The binder covers a patch near the N-terminus of FAD assembly factor SdhE from unclassified Sandarakinorhabdus, made of helical surface and an adjoining loop, with basic and aromatic side chains.

Target sequence: MSHDHRLRRLNFRAWHRGTKEADLLIGGFATRYAAGWNDAELRWFEAILDEQDVDVMGWAFGTIAVPPAFQGPLMDDLKKLDYVAVAMR

The binder is a nanobody (VHH), numbered sequentially along its chain.

Starting sequence: QVQLQESGGGLVQAGGSLRLSCAASGTTLSSYDMGWYRQAPGKQREWVAGILIDGITAYADFVKGRFTISRDNAKNTVFLQMNSLKPEDTAVYYCNRLGSYPGETDGPWGKGTQVTVSS

Computed backbone of the complex, before any changes:
Amino acid sequence: MSHDHRLRRLNFRAWHRGTKEADLLIGGFATRYAAGWNDAELRWFEAILDEQDVDVMGWAFGTIAVPPAFQGPLMDDLKKLDYVAVAMR
Amino acid sequence: QVQLQESGGGLVQAGGSLRLSCAASGTTLSSYDMGWYRQAPGKQREWVAGILIDGITAYADFVKGRFTISRDNAKNTVFLQMNSLKPEDTAVYYCNRLGSYPGETDGPWGKGTQVTVSS
């Protein structure tokens, strides 16, 4: 799978969660950050996309503890939520 | 010039099923991420379902578990199987190439096909 194909697939998955709130948070995050990600960062986000939206959003809002496997700089960025306001444009 | 033609709509009672088809001319649908959209009277057109080139699918929450998008590349056709239909599903249904965001498309609209669900 080419890098471009991988990015298109993850962007589709991120933006088509099924509710507007999840789309804006998860899709908005991908729009803000994904173009600059290396392979490890892409694998991290693809693993996030496999999780339940309620869990991902709970981690981002700080209402659910983040599993150790997802902790790190990208999770810190997800928690900033500043990309949501831009996605709402 | 790309042209999309939706078919398979009709009048059906709540709980019933319909299968919509989207046929294309002037393009090969297997080369594109495709979606179904709907527009009820007085409402904005909204995304319903999508299918990527690689076969990954996604659905709006209001149709999850009831609708299935698929494609048949040999027939250059995309389908929407609609089960457990509700009066709220009444709308004109359109297919188009998916854009970057839900509700966005990358192509011209066809005439659509009317689905009417009676209670």

All structures and binding outcomes here are computed rather than measured. Each variant is built on and compared with the parent, the best design so far.

## Position 102

What is the predicted binding outcome of p.Pro102Gly in CDR3? The starting design has no reliable placement on the target, so the proline's partners are unknown. The outcome is a reduction. The variant is also unplaced, leaving no contacts to explain it.

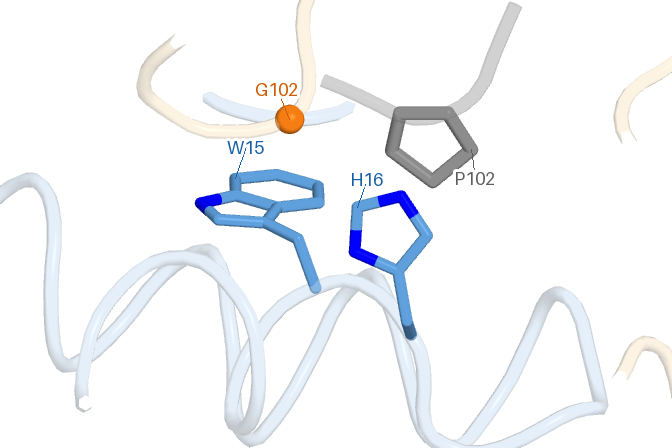
The p.Pro102Gly site near target Trp15 and His16, with the old side chain gray, the new residue orange and the target blue. Throughout, dashed lines are the polar contacts of just the one model drawn; only those that persist from model to model count as bonds in the text.

## Positions 50 and 101

Is any binding benefit expected from p.Gly50Ala + p.Tyr101Gly? Neither the CDR2 glycine nor the CDR3 tyrosine has known partners. No, the pair is a predicted liability. Docking stays uncertain, and the two effects cannot be separated.

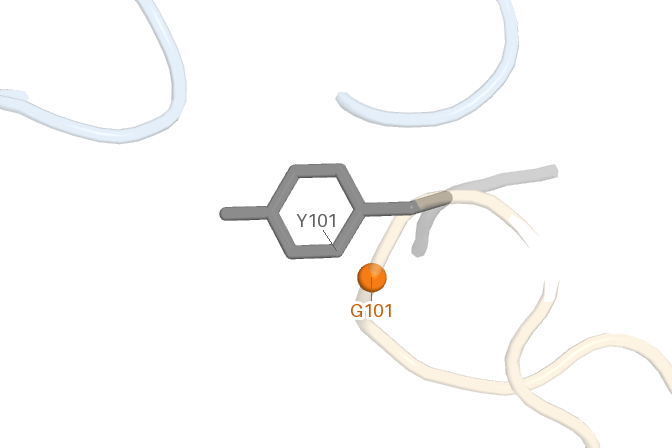
The p.Tyr101Gly site, with no target residue close enough to draw.

## Position 50

How does p.Gly50Ala alone fare against the parent? Gly50 has no assignable contacts. The variant is predicted to fare worse. It adds only a methyl group, and without a dependable pose the cause is unclear.

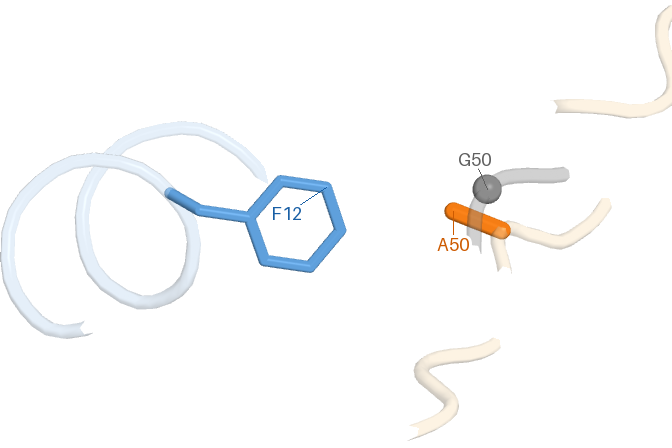
The p.Gly50Ala site beside target Phe12.

## Position 52

Is it true that p.Leu52Lys and the parent bind about equally in the model? What this CDR2 leucine touches is unknown. No, the variant is predicted to bind worse. It remains unplaced, though added positive charge may be a poor match for an arginine-rich patch.

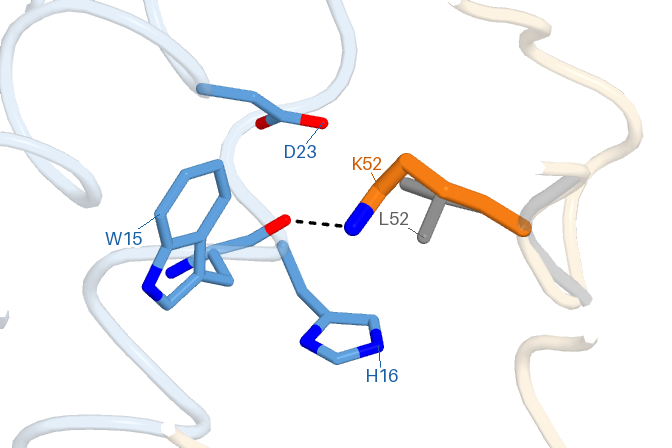
The p.Leu52Lys site with target Trp15, His16 and Asp23.

## Positions 100 and 101

Does p.Ser100Asn + p.Tyr101Gly improve or worsen predicted binding? Neither CDR3 residue has established contacts. The pair worsens it. No trustworthy pose emerges to show why.

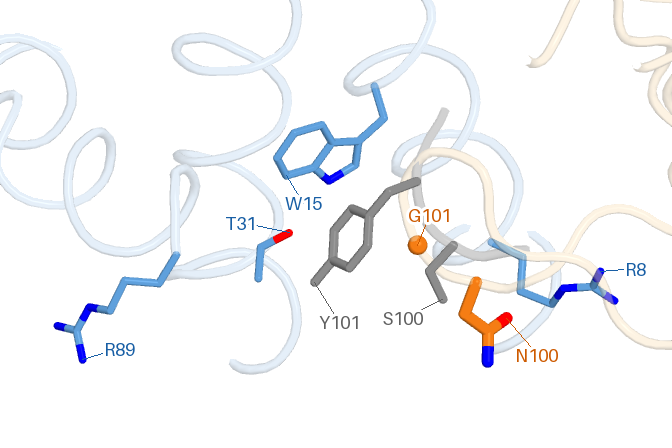
The p.Ser100Asn + p.Tyr101Gly sites with target Arg8, Trp15, Thr31 and Arg89.

## Position 102 again

True or false: does p.Pro102Phe strengthen predicted binding? The proline's partners are still unknown. False; computed binding gets weaker. The aromatic ring brings no settled pose or explanation, and the starting design remains the parent.

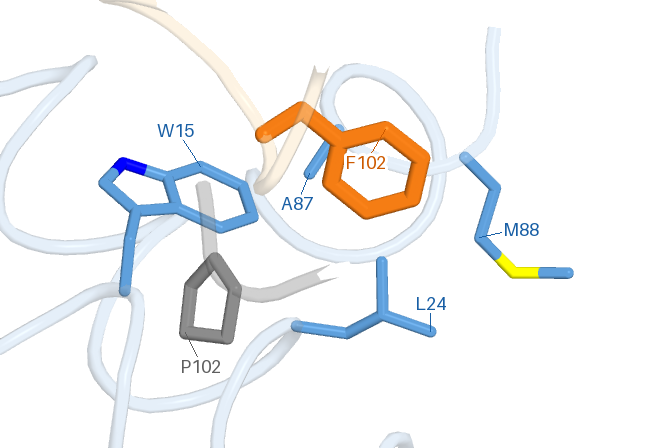
The p.Pro102Phe site with target Trp15, Leu24, Ala87 and Met88.

## Positions 52 and 101

What is the predicted binding outcome of p.Leu52Asp + p.Tyr101Gly? Neither old residue can be placed against the target. It is an improvement, and both replacements carry forward. A credible pose appears, with Asp52 resting against target Phe12 and Gly101 making no lasting contact. An acid plausibly suits this basic surface better than leucine or lysine, but neither replacement is tested alone.

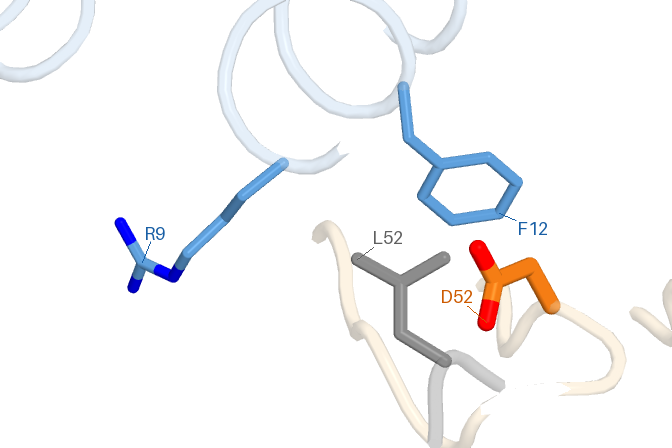
The p.Leu52Asp site with target Arg9 and Phe12.

## Positions 50 and 98

Is any binding benefit expected from p.Gly50Lys + p.Leu98Trp? Gly50 grazes target Phe12, and Leu98 in CDR3 lies against the same ring. None; the pair is a large predicted liability. The pose is no longer reliable. Either larger side chain could crowd Phe12, and lysine also brings positive charge to a basic patch.

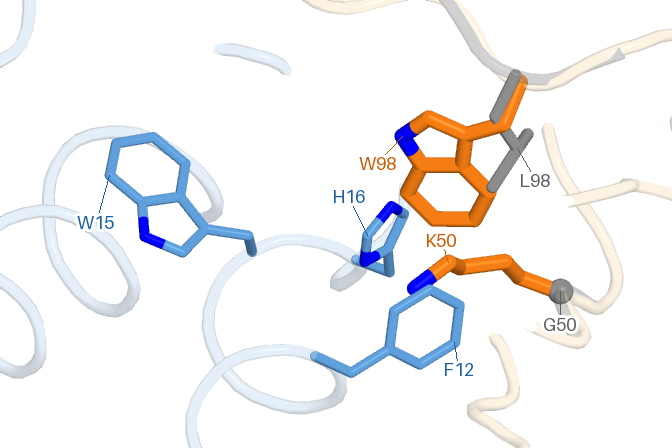
The p.Gly50Lys + p.Leu98Trp sites with target Phe12, Trp15 and His16.

## Position 50 again

How does p.Gly50Ala fare against the present parent? Gly50 only brushes target Phe12. The variant is predicted to fare better and becomes the parent. Ala50 nestles against target Phe12 and His16, although binder Ile56 loses its packing with target Arg9. The methyl probably fills a small gap. It hurt the starting design, so its value seems to depend on the binder already being seated here.

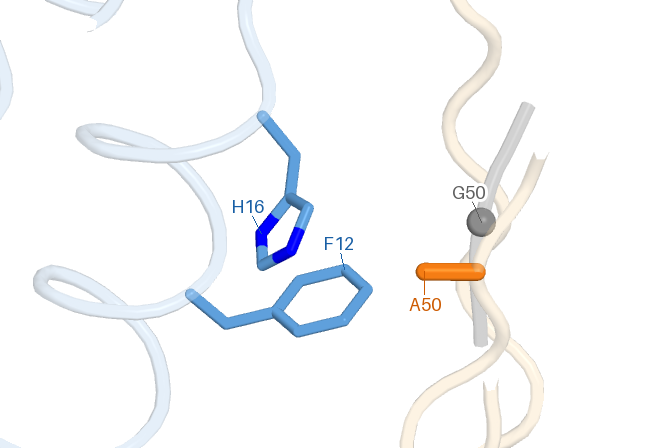
The p.Gly50Ala site with target Phe12 and His16.

## Positions 56 and 98

Is it true that p.Ile56Trp + p.Leu98Phe leaves predicted binding about equal? Ile56 in CDR2 skims target Arg9 and Phe12, while Leu98 presses on Phe12. No, the variant is predicted to bind far worse. Trp56 spreads over target Arg9, Phe12 and Arg13, Phe98 meets His16 instead of Phe12, and binder Asp52 gains a salt bridge to Arg9. These new contacts may come at the cost of the fit around Phe12, though neither replacement can be singled out.

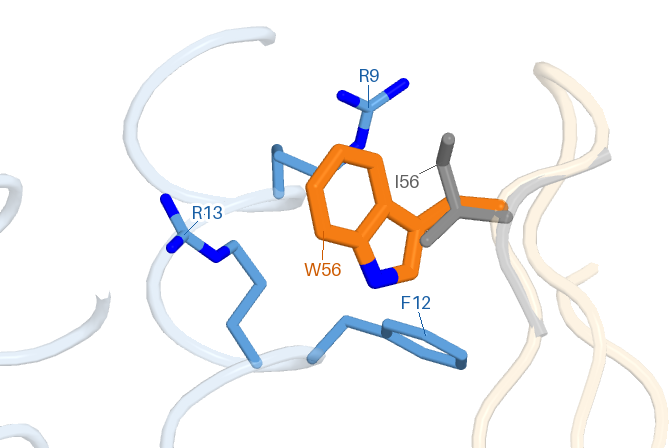
The p.Ile56Trp site with target Arg9, Phe12 and Arg13.

## Glycine at position 102

Does p.Pro102Gly improve or worsen predicted binding in this parent? Pro102 now leans on target Trp15. The replacement improves it and is kept. Gly102 only lightly touches target Asn11, Trp15 and His16, while binder Asp52 gains a salt bridge to target Arg9. A more flexible CDR3 may let the binder settle, a benefit absent in the unplaced starting design.

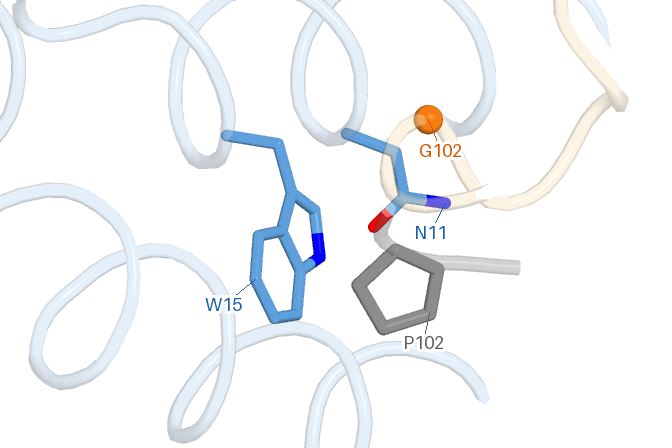
The p.Pro102Gly site with target Asn11 and Trp15.

## Position 33

True or false: does p.Asp33Leu strengthen predicted binding? Asp33 in CDR1 forms a salt bridge with target Arg8 and sits against Phe12. False; computed binding gets much weaker. Leu33 still meets Phe12, but the bridge is gone and binder Leu98 loses its hold on that ring. Leucine is similar in size but uncharged, so the acid's pairing with Arg8 likely anchors this region.

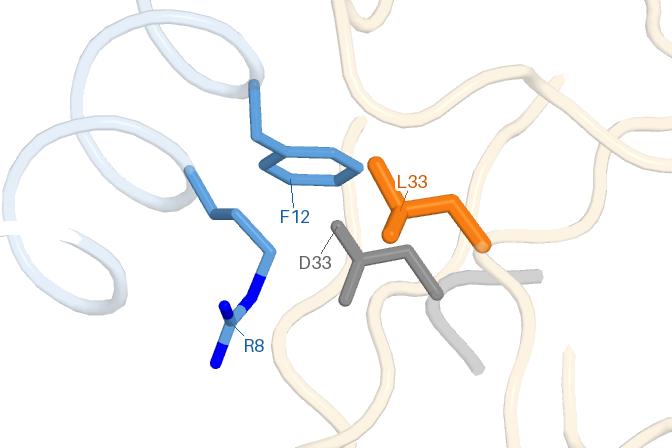
The p.Asp33Leu site with target Arg8 and Phe12.

## Positions 52 and 54

What is the predicted binding outcome of p.Asp52Thr + p.Asp54Gln? Both CDR2 aspartates form salt bridges with target Arg9; Asp52 also contacts Phe12, and Asp54 hydrogen-bonds to target His5. The outcome is a large reduction. The variant cannot be placed reliably, probably because neutral polar groups cannot replace the charge pairing with Arg9. Each replacement's share is unknown.

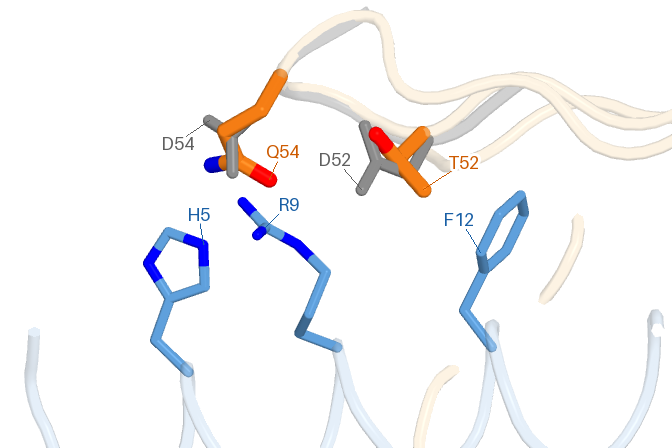
The p.Asp52Thr + p.Asp54Gln sites with target His5, Arg9 and Phe12.

## Positions 52 and 59

Is any binding benefit expected from p.Asp52Asn + p.Tyr59Arg? Asp52 engages target Arg9 and Phe12, while Tyr59 in CDR2 grazes target Gly18. None; this is a severe predicted liability. The pose becomes uncertain. Asparagine keeps aspartate's shape without its charge, and arginine adds a positive one, so either could weaken attraction to the basic patch.

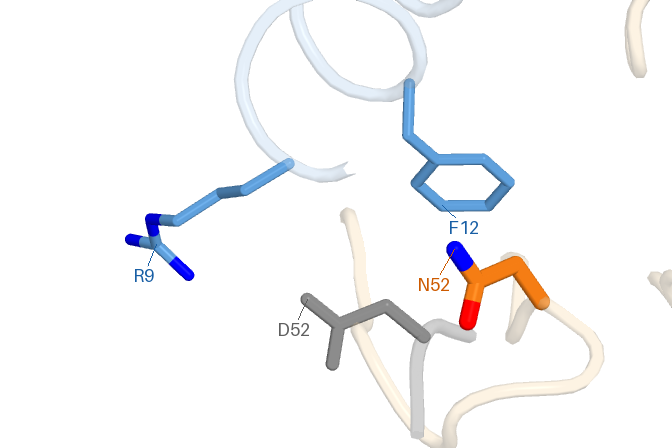
The p.Asp52Asn site with target Arg9 and Phe12.

## Position 100

How does p.Ser100Asn fare against the parent? Ser100 lightly touches target Arg8 and Asn11. The variant is predicted to fare about equally, and the parent stays. Asn100 makes the same faint contacts, suggesting an edge position where either small polar residue serves.

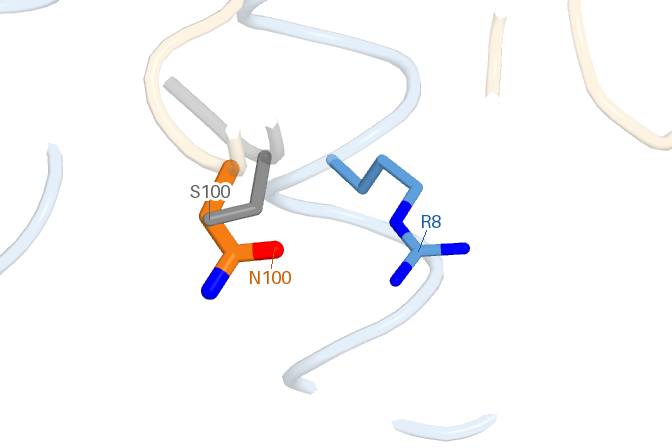
The p.Ser100Asn site beside target Arg8.

## Positions 31 and 105

Is it true that p.Ser31Asn + p.Thr105Val leaves predicted binding about equal? Ser31 in CDR1 brushes target Arg8, and Thr105 in CDR3 has no lasting target contact. No, the variant is predicted to bind better, and both replacements are kept. Asn31 forms a hydrogen bond with Arg8 involving backbone, while Val105 stays off the interface. That bond is a plausible cause, but an indirect effect of valine cannot be excluded.

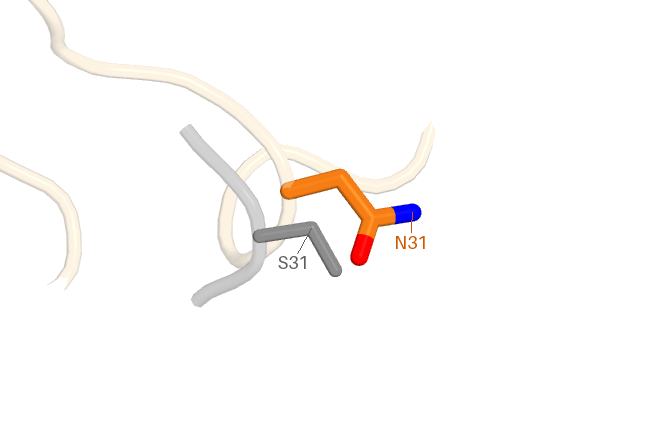
The p.Ser31Asn site, with no target residue close enough to draw.

## Position 53

Does p.Ile53Asn improve or worsen predicted binding? Ile53 in CDR2 lies against target Arg8. The replacement worsens it, as Asn53 keeps no steady contact. Arginine has a hydrocarbon stem as well as a charged tip, and isoleucine probably offers it nonpolar packing that asparagine cannot.

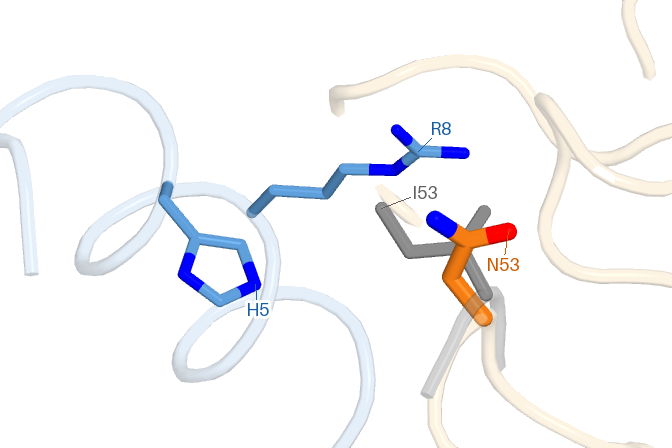
The p.Ile53Asn site with target His5 and Arg8.

## Positions 32 and 98

True or false: does p.Tyr32Phe + p.Leu98Val strengthen predicted binding? Tyr32 in CDR1 skims target Arg8, and Leu98 rests on target Phe12. False; computed binding gets far weaker. Phe32 still skims Arg8, Val98 meets target His16 instead of Phe12, and binder Asp54 gains packing with target Arg9. Leucine may fit Phe12 better than smaller or larger side chains, though the lost tyrosine hydroxyl could also matter.

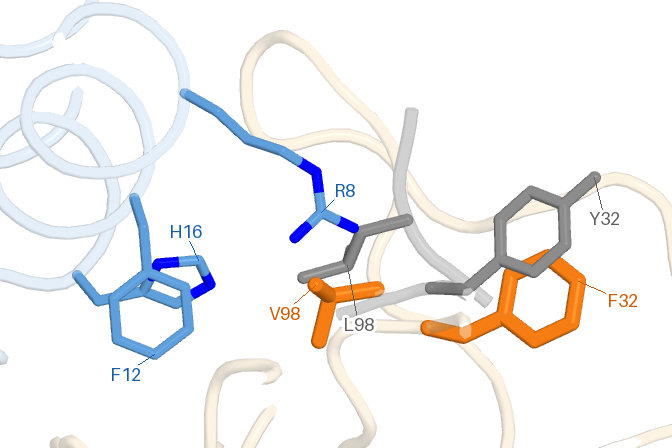
The p.Tyr32Phe + p.Leu98Val sites with target Arg8, Phe12 and His16.

## What this target wants

The best design carries p.Ser31Asn + p.Gly50Ala + p.Leu52Asp + p.Tyr101Gly + p.Pro102Gly + p.Thr105Val. It is predicted to bind far better than the start, with a confidently modelled interface.

Final sequence: QVQLQESGGGLVQAGGSLRLSCAASGTTLSNYDMGWYRQAPGKQREWVAAIDIDGITAYADFVKGRFTISRDNAKNTVFLQMNSLKPEDTAVYYCNRLGSGGGEVDGPWGKGTQVTVSS

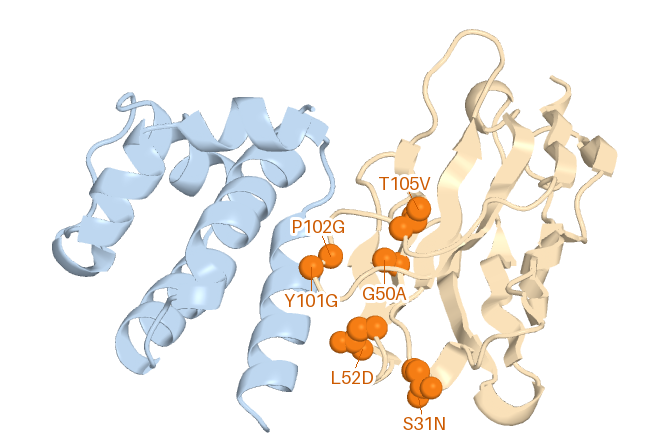
The final complex, with the target pale blue, the binder pale orange and side chains that differ from the start as orange spheres.

The predictions favor acids facing the target's arginines: binder Asp33 for Arg8, and Asp52 and Asp54 for Arg9, with Asp54 also reaching His5. Target Arg8 additionally takes nonpolar packing from Ile53 and a hydrogen bond from Asn31.

Around target Phe12, they favor a close fit from binder Ala50, Ala58 and Leu98. Framework Trp47 and Asp61 cover the target loop at His16, Gly18 and Thr19, although these two and Ala58 are never varied. Glycine suits binder position 102 once the pose is established, and position 100 accepts serine or asparagine.

The predictions argue against neutralizing the aspartates, adding positive charge to CDR2, swapping Ile53 for a polar residue, or changing the bulk around Phe12 much. Every variant replacing Leu98 fares far worse, though each also carries a second replacement.